User: The target is holo-[acyl-carrier-protein] synthase from the Terrabacteria group.

Target sequence: MIRAIGVDIADLSRLKKVWQKHPERFLYRHFTPEEIKYCRAKIDPLESIAARFAAKEAFQKCWPENHGWQDVWVEMEGVKPKLKFSAKITKAMQEDNLVAHLSLSHDKDHAIAMVVLEELV

Starting antibody Fv: VH: EVQLVESGGGLVQPGGSLRLSCAASGFTGNDVFSHWVRQAPGKGLEWVAYIFLANGYTYYADSVKGRFTISADTSKNTAYLQMNSLRAEDTAVYYCAREKEDDRLTMELPDYLPYWGQGTLVTVSS VL: DIQMTQSPSSLSASVGDRVTITCRASQSIDDYLAWYQQKPGKAPKLLIYSASNLASGVPSRFSGSRSGTDFTLTISSLQPEDFATYYCQQGYGNGFTFGQGTKVEIK

A model of the two together, with the target as the first chain:
């Protein structure tokens, strides 16, 4: 059963401006060290950063409780992006039999993330 | 109410070491930068270092880089400043300060210090 | 490093006077500037953030403005409790920088 759906679109040019003002503080506030390492290894880090920003925002729209940027992150399983969660959120999801699904896409101007929160029966 | 309480100041010889603590209360999360700011007697404010509590990211002023280490134990709501190779010019009142907690309403960083402790005095003298 | 040059270093004024304190950045810092008040033996207190926003609980006689890299703290009608030293602080760079301070003395 679908519990919630969240979608977010990140504007690459707007995100680039904020990142350029605070090149390190912006990254370390919003992303895990592992996410930063992965994205910096890309030929164009901005696309990967924007996609992950959108993913965290899309999840926030699904999730009823407050949480921080470090509580939700993207890891790659092969070529597929997956959402991962802090122990607090993982426990809450397990108690309610919830799983999250993530899809990412981007072009030169935007990144989009979609999160589906599914309740297992 | 947010409160920050510094401790660990005292008299120490040049070349010595000292560890400062900052006990925090009234914060609800770890998405926050914790700072140390110092003030030499009769002088202005000098920023020393910060740590992002959620992931341990640190940044230091050039005057202390390599000699001071900022750290935190989030389970105790406490930040630390380990000061090694102390010099006479490190004599100051050391304040713990914090930025506003991240509320996820904007991607802008707050970049100011609304919360301050009362300070702890470090004297480096022969 | 971003240098913050604050002026004057001190001033004397009477209760009711309009007081202005200036802080100049060595480069563009957008509006990432804060103002603090510090009384003797006390920790600094935030007055203004983001160049012009009044912090919670700060009297409305305090205001901040920006013109390019020049920032101004204004006290519209100086009160006896405003005797203090005032600092600006940039938050644009990876590390923070404070101005040298302005001591305000009441005649």
């Amino acid at each position: 059963m679908i519990r919630a759906i969240g979608v977010d679109i990140a504007d690459l040019s707007r995100l680039k401006k904020v990142w350029q003002k605070h090149p390190e503080r912006f990254l370390y506030r919003h992303f895990t060290p592992e996410e930063i390492k992965y994205c910096r290894a890309k030929i164009d880090p901005l696309e990967s950063i924007a996609a992950r920003f959108a993913a965290k925002e899309a999840f926030q729209k699904c999730w009823p409780e407050n949480h921080g940027w470090q509580d939700v992150w993207v890891e790659m399983e092969g070529v597929k992006p997956k959402l991962k969660f802090s122990a607090k959120i993982t426990k809450a999801m397990q108690e309610d039999n919830l799983v999250a699904h993530l899809s990412l896409s981007h072009d030169k101007d935007h990144a989009i993330a979609m999160v589906v929160l599914e309740e297992l029966v | 109410e947010v409160q920050l309480v510094e401790s660990g100041g005292g008299l120490v010889q040049p070349g010595g070491s000292l560890r400062l603590s900052c006990a925090a209360s009234g914060f609800t999360g770890n998405d926050v930068f914790s700072h140390w700011v110092r003030q030499a007697p009769g002088k202005g404010l000098e920023w020393v270092a910060y740590i992002f509590l959620a992931n341990g990211y640190t940044y230091y002023a050039d005057s202390v880089k390599g000699r001071f280490t900022i750290s935190a134990d989030t389970s105790k709501n406490t930040a630390y400043l380990q000061m090694n190779s102390l010099r006479a010019e490190d004599t100051a009142v050391y304040y713990c300060a914090r930025e506003k907690e991240d509320d996820r309403l904007t991607m802008e960083l707050p970049d100011y210090l609304p919360y301050w402790g009362q300070g702890t005095l470090v004297t480096v003298s022969s | 490093d971003i240098q913050m040059t604050q002026s004057p270093s001190s001033l004397s004024a009477s209760v009711g006077d309009r007081v202005t304190i200036t802080c100049r950045a060595s480069q563009s810092i957008d509006d990432y500037l804060a103002w603090y008040q510090q009384k003797p033996g006390k920790a600094p207190k935030l007055l203004i953030y983001s160049a012009s926003n009044l912090a919670s609980g700060v009297p409305s006689r305090f205001s901040g403005s920006r013109s390019g890299t020049d920032f101004t703290l204004t006290i519209s009608s100086l009160q006896p409790e405003d005797f203090a030293t005032y600092y600006c602080q940039q938050g644009y760079g990876n590390g923070f920088t404070f101005g040298q301070g302005t001591k305000v003395e009441i005649k």

Advisor: All structures and binding effects here are computed predictions that only experiments could confirm.

User: Numbering each chain sequentially, what do heavy-chain E99N and light-chain G91V do?

Advisor: Heavy-chain Glu99 forms a salt bridge with target Arg25, and light-chain Gly91 grazes target His22. This candidate is a much poorer predicted binder than the starting design, which remains the incumbent. No reliable binding arrangement emerges, so the lost charge pair and crowding by valine are only possible causes.

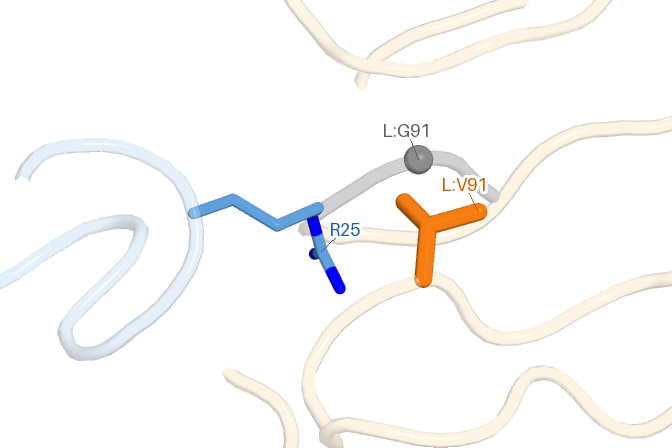
Light-chain G91V is shown near target Arg25, with the old residue gray, the new one orange and the target blue. Each close-up shows one of several predicted models, with close polar atoms joined by dashes; the discussion ignores those that don't recur across predictions.

User: What about heavy-chain Y50R with light-chain Y32S?

Advisor: Heavy-chain Tyr50 rests against target Arg25, and light-chain Tyr32 against target Lys21 and His22. The pair is expected to reduce affinity. The serine hydrogen-bonds to target Lys21, but the arginine puts positive charge beside target Arg25, which loses its salt bridge to heavy-chain Asp111. Repulsion is a likely cause.

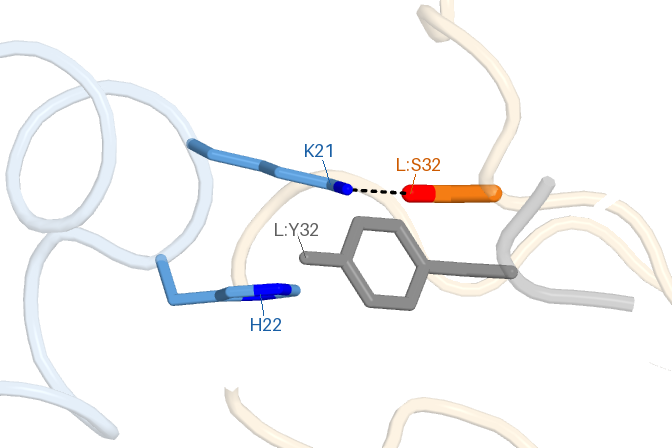
Light-chain Y32S is shown with target Lys21 and His22.

User: And heavy-chain Y50W with light-chain G93D?

Advisor: Heavy-chain Tyr50 lies against target Arg25, while light-chain Gly93 skims target His22 and Arg25. Affinity is expected to fall sharply. The tryptophan contacts target Tyr28 instead, the aspartate hardly reaches target Arg25, and light-chain Asp30 loses its salt bridge to target Lys21. Either larger side chain may fit badly.

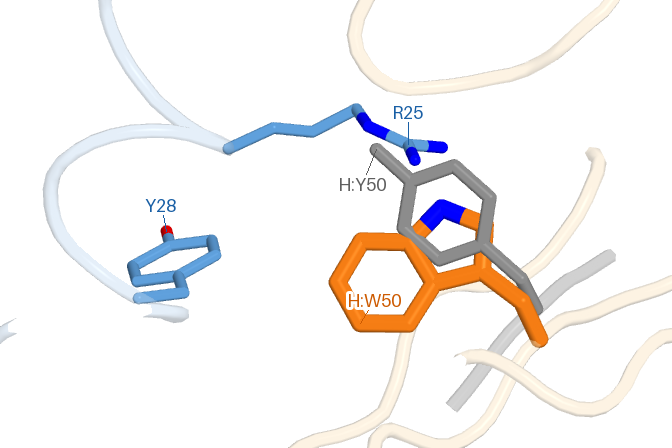
Heavy-chain Y50W is shown with target Arg25 and Tyr28.

User: How do heavy-chain N55Y and light-chain F96M fare?

Advisor: Heavy-chain Asn55, in CDR-H2, hydrogen-bonds to the target's Gln70 and Tyr28 backbone; light-chain Phe96 brushes target Arg25. The result is a poorer predicted binder. Tyrosine touches target Pro33 and Gln70 without either bond, and methionine makes no lasting contact. The missing bonds may explain the decline.

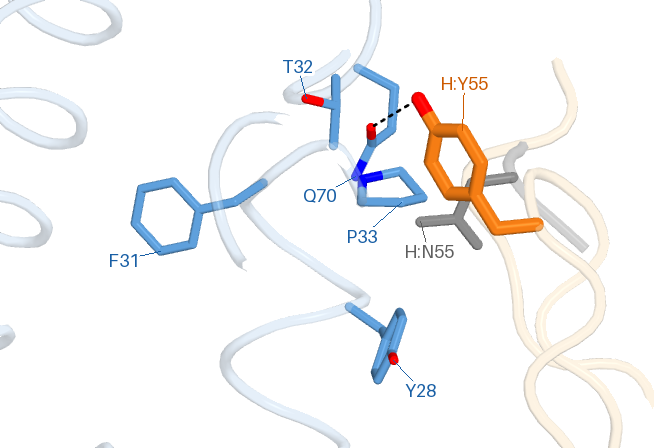
Heavy-chain N55Y appears beside target Tyr28, Pro33 and Gln70.

User: What happens with heavy-chain D103E and light-chain N94D?

Advisor: Heavy-chain Asp103 has no stable target contact, and light-chain Asn94, in CDR-L3, touches target Glu24. These changes are expected to enhance affinity greatly, and both enter the incumbent.

The new aspartate meets target Pro23 and Glu24 and hydrogen-bonds to the backbone of target Glu24 and Arg25. Its neighbour, light-chain Gly93, gains backbone hydrogen bonds to target Lys21 and His22. A helix begins at target Glu24, and the exposed backbone NH groups at a helix start suit a carboxylate. That plausibly explains the gain, although the glutamate, still out of contact, could contribute indirectly.

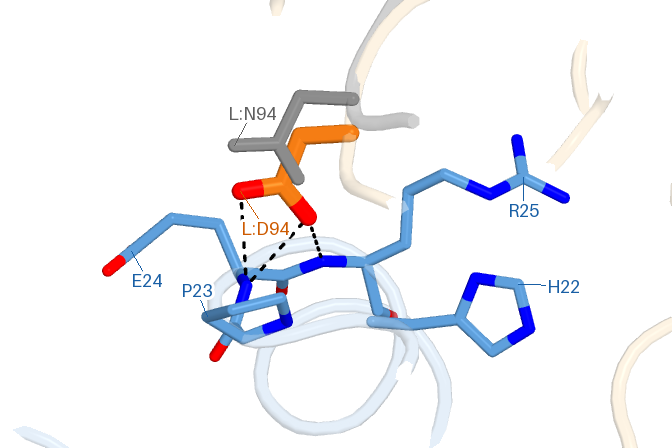
Light-chain N94D appears with target His22, Pro23, Glu24 and Arg25.

User: From there, what about heavy-chain D102G and L109S?

Advisor: Both sit in CDR-H3. Heavy-chain Asp102 forms a salt bridge with target Arg29 and a hydrogen bond with target Trp69. Heavy-chain Leu109 nestles among target His22, Arg25, Phe26, Arg29 and His30. This candidate is a poorer predicted binder than the incumbent. Both replacements reach only target Arg29, the glycine faintly, so lost charge pairing and nonpolar contact probably matter.

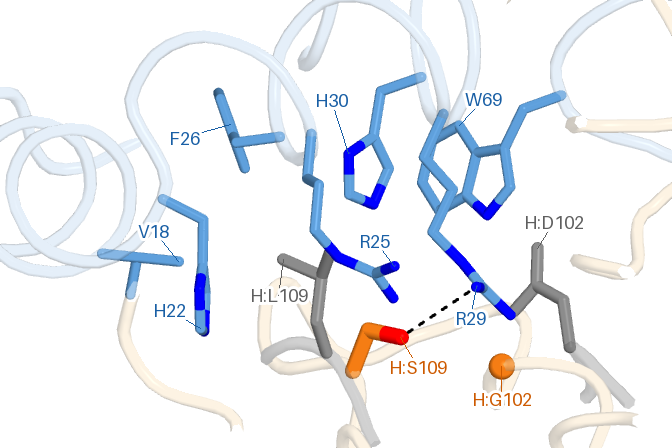
Heavy-chain L109S and D102G are shown with target Phe26, Arg29, His30 and Trp69.

User: And heavy-chain Y57R with L109H?

Advisor: Heavy-chain Tyr57 leans on target Tyr28, and heavy-chain Leu109 occupies the pocket around target Phe26. A large reduction in affinity is expected. The complex cannot be modelled with confidence, leaving the new contacts unknown. Histidine may be too polar for the pocket, and arginine may be unwelcome near an arginine-bearing helix.

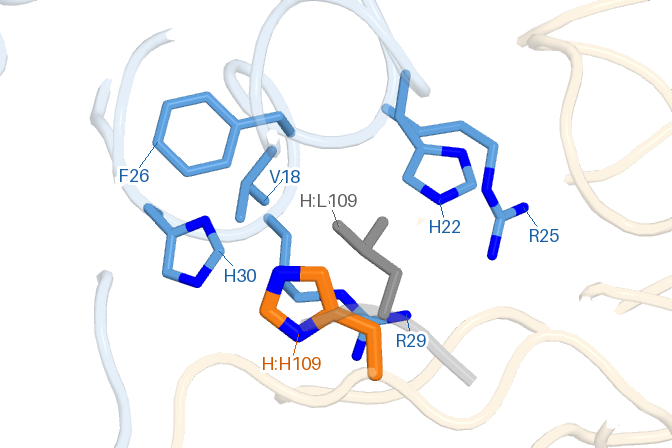
Heavy-chain L109H is drawn among target His22, Phe26, Arg29 and His30.

User: What do heavy-chain A54I and light-chain D94R do?

Advisor: Heavy-chain Ala54 touches target Gln70, while light-chain Asp94 bonds to the backbone at the target's helix start. They give a much poorer predicted binder. Isoleucine keeps the alanine's contact, but arginine merely rests against target Glu24, and heavy-chain Asn55 loses its bond to target Gln70. Arginine's side chain cannot accept the backbone hydrogen bonds, a likely cost.

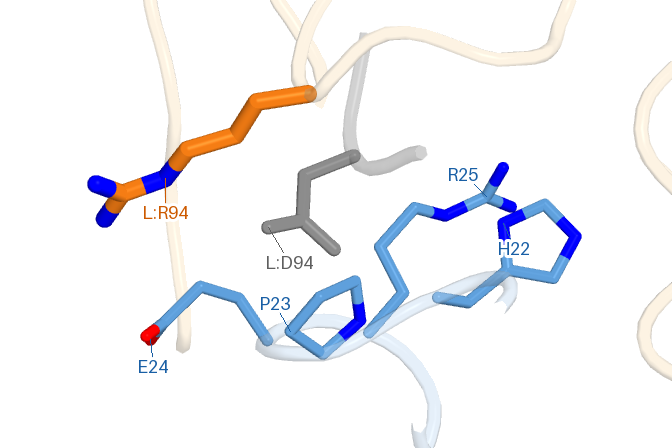
Light-chain D94R is drawn with target His22, Pro23, Glu24 and Arg25.

User: How about heavy-chain L109Q with light-chain D94M?

Advisor: Heavy-chain Leu109 fills its pocket, and light-chain Asp94 holds the backbone of target Glu24 and Arg25. Replacing them is expected to reduce affinity greatly. Glutamine retains target His22, Phe26 and His30 but loses both arginines, while methionine touches target Glu24 without hydrogen bonds. Each site seems to receive the opposite of the polarity it prefers.

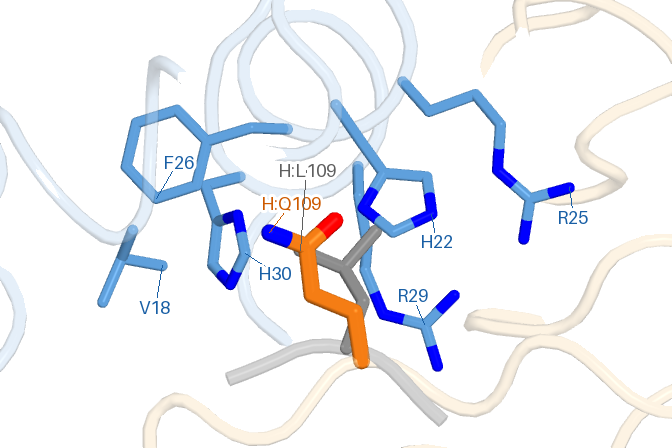
Heavy-chain L109Q appears among target His22, Arg25, Phe26, Arg29 and His30.

User: What follows from heavy-chain D31L and N55T?

Advisor: Heavy-chain Asp31 touches target Gly68, and heavy-chain Asn55 bonds to target Tyr28 and Gln70. This is a far poorer predicted binder. Leucine contacts target Gly68 and Gln70, and threonine contacts target Pro33 and Gln70. As with tyrosine, the asparagine's bonds disappear, suggesting that contact alone cannot replace them, though the leucine may also hurt.

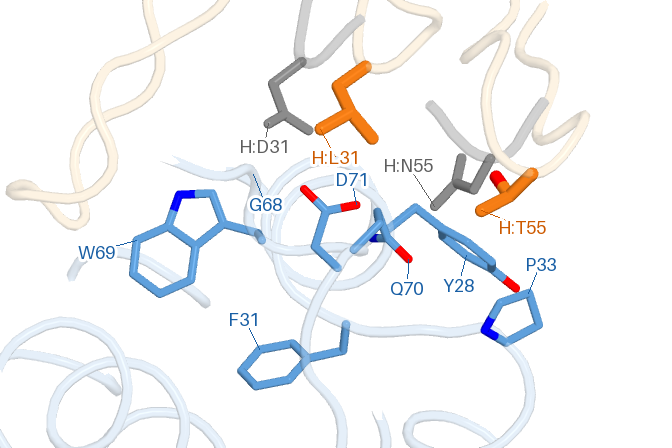
Heavy-chain D31L and N55T are shown with target Tyr28, Pro33, Gly68 and Gln70.

User: And heavy-chain T58S with light-chain N53S?

Advisor: Neither heavy-chain Thr58 nor light-chain Asn53 consistently touches the target. Predicted affinity is essentially unchanged, and the incumbent stays. The serines also lack lasting contacts, which probably explains the indifference.

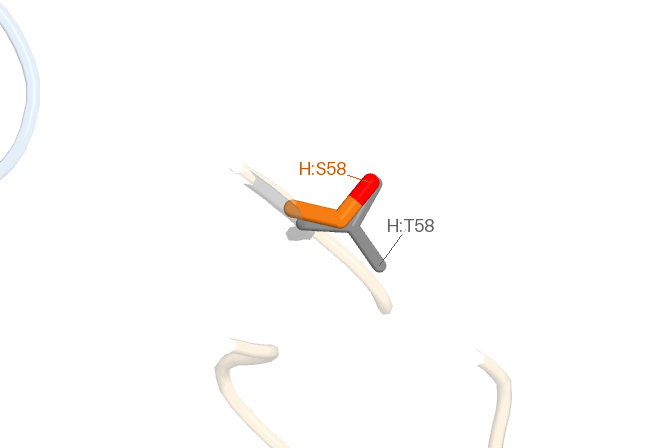
Heavy-chain T58S is shown with no target residue near enough to draw.

User: What about heavy-chain F52Y with light-chain Y32S?

Advisor: Heavy-chain Phe52 lies against target Tyr28, Arg29 and Gln70, and light-chain Tyr32 against target Lys21 and His22. The candidate is a better predicted binder and becomes the incumbent, carrying both changes.

Tyrosine preserves the ring's contacts and adds a hydrogen bond to the backbone of target Arg29, while serine bonds to target Lys21. Either bond could help. The same serine appears in the poorer candidate with heavy-chain Y50R, which points to the arginine as the problem there.

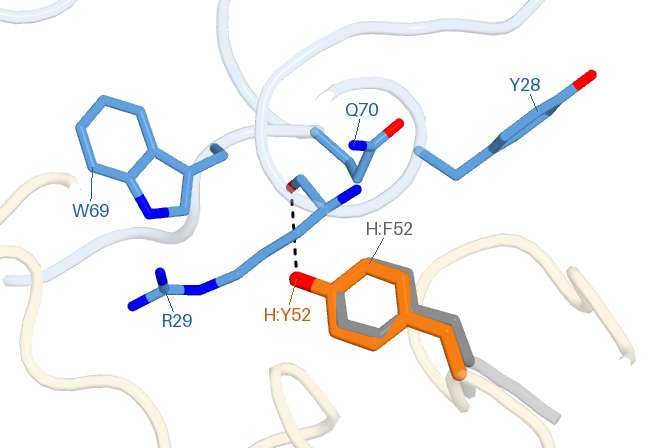
Heavy-chain F52Y is drawn with target Tyr28, Arg29, Trp69 and Gln70.

User: How do heavy-chain F33V and light-chain D30E compare with that?

Advisor: Heavy-chain Phe33 contacts target Arg25 and Arg29, and light-chain Asp30 pairs with target Lys21. Expected affinity is about the same, so neither change is kept. Glutamate preserves the salt bridge, while valine only grazes target Arg29. That arginine gains a salt bridge to heavy-chain Glu99, perhaps offsetting the lost ring.

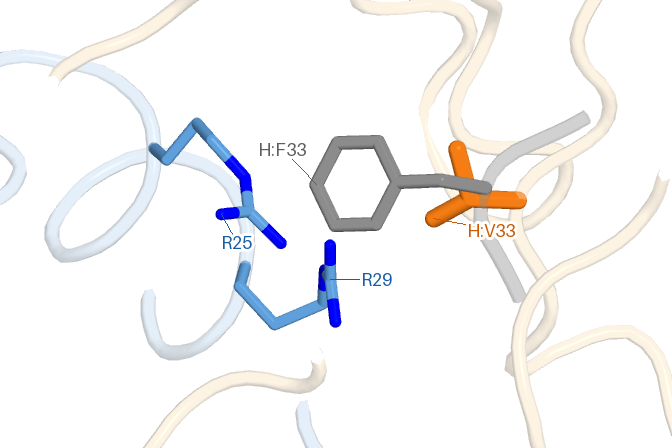
Heavy-chain F33V appears beside target Arg25 and Arg29.

User: And heavy-chain F33N with light-chain S32T?

Advisor: Heavy-chain Phe33 meets those same two arginines, and light-chain Ser32 hydrogen-bonds to target Lys21. This combination is expected to reduce affinity. Asparagine scarcely reaches the arginines, and threonine touches the lysine without bonding. Heavy-chain Glu99 again pairs with target Arg29, but heavy-chain Asp102 loses its bond to target Trp69. Since the valine candidate tolerates losing the ring, the missing hydrogen bonds may matter more.

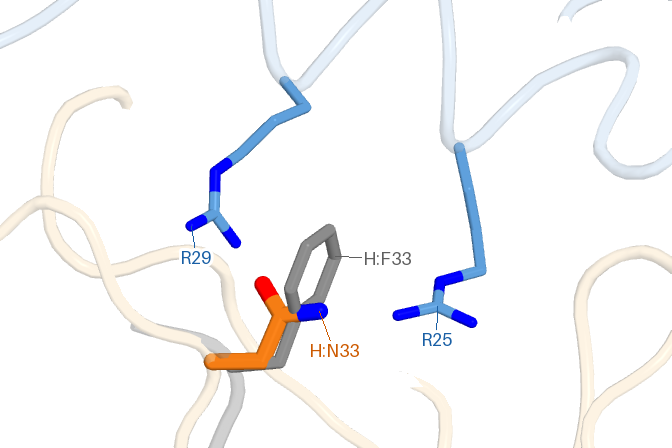
Heavy-chain F33N appears beside target Arg25 and Arg29.

User: What do heavy-chain E99G and light-chain D94R do?

Advisor: Heavy-chain Glu99 pairs with target Arg25, and light-chain Asp94 bonds to the backbone of target Glu24 and Arg25. The candidate is a much poorer predicted binder. Glycine makes no sustained contact, and arginine gains a salt bridge to target Glu24 but forfeits the backbone bonds. The new charge pair apparently cannot compensate for removing both acidic side chains.

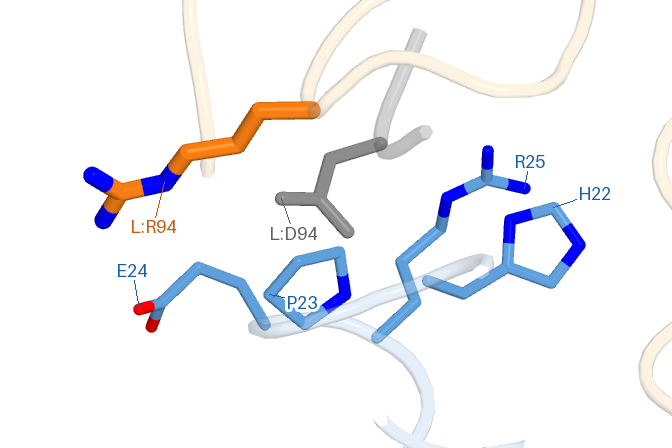
Light-chain D94R is shown with target His22, Pro23, Glu24 and Arg25.

User: Which design is best overall?

Advisor: The incumbent, with heavy-chain F52Y and D103E and light-chain Y32S and N94D, is a far better predicted binder than the start, and its interface is modelled confidently.

Final sequence: VH: EVQLVESGGGLVQPGGSLRLSCAASGFTGNDVFSHWVRQAPGKGLEWVAYIYLANGYTYYADSVKGRFTISADTSKNTAYLQMNSLRAEDTAVYYCAREKEDERLTMELPDYLPYWGQGTLVTVSS VL: DIQMTQSPSSLSASVGDRVTITCRASQSIDDSLAWYQQKPGKAPKLLIYSASNLASGVPSRFSGSRSGTDFTLTISSLQPEDFATYYCQQGYGDGFTFGQGTKVEIK

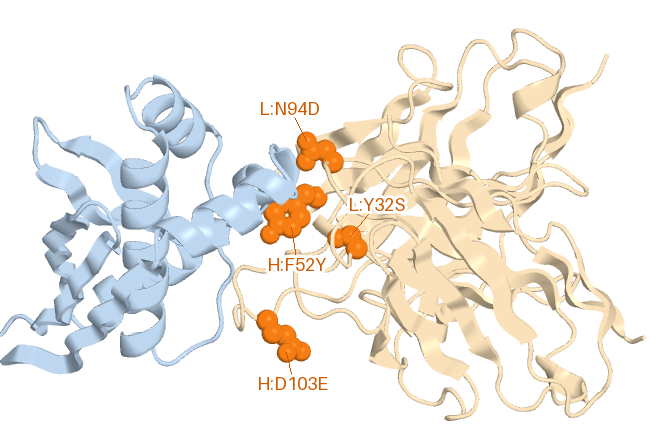
The whole final complex shows the target in pale blue, the binder in pale orange and the side chains that differ from the start as orange spheres.

User: What does this target want from a binder?

Advisor: The predictions favor hydrogen bonds to the target's backbone from Lys21 to Arg29. Light-chain Asp94 caps the helix start, with light-chain Gly93 bonding alongside, while heavy-chain Asn55 and Tyr52 bond farther along.

They also favor acidic partners for the target's basic residues: heavy-chain Glu99 for target Arg25, heavy-chain Asp102 for target Arg29, and aspartate or glutamate at light-chain position 30 for target Lys21, which also bonds to light-chain Ser32. Heavy-chain Leu109 supplies nonpolar bulk, and heavy-chain Tyr50 and Tyr57 supply aromatic contact. Heavy-chain Arg104 pairs with target Glu57, and heavy-chain Met107 covers target Leu15, Val18 and Phe53, though no candidate tests either.

Because the changes come in pairs, individual preferences remain inferences. With that limit, the predictions favor avoiding arginine or tryptophan at heavy-chain position 50, polar replacements for heavy-chain Leu109, and the loss of heavy-chain Asn55, heavy-chain Glu99 or light-chain Asp94.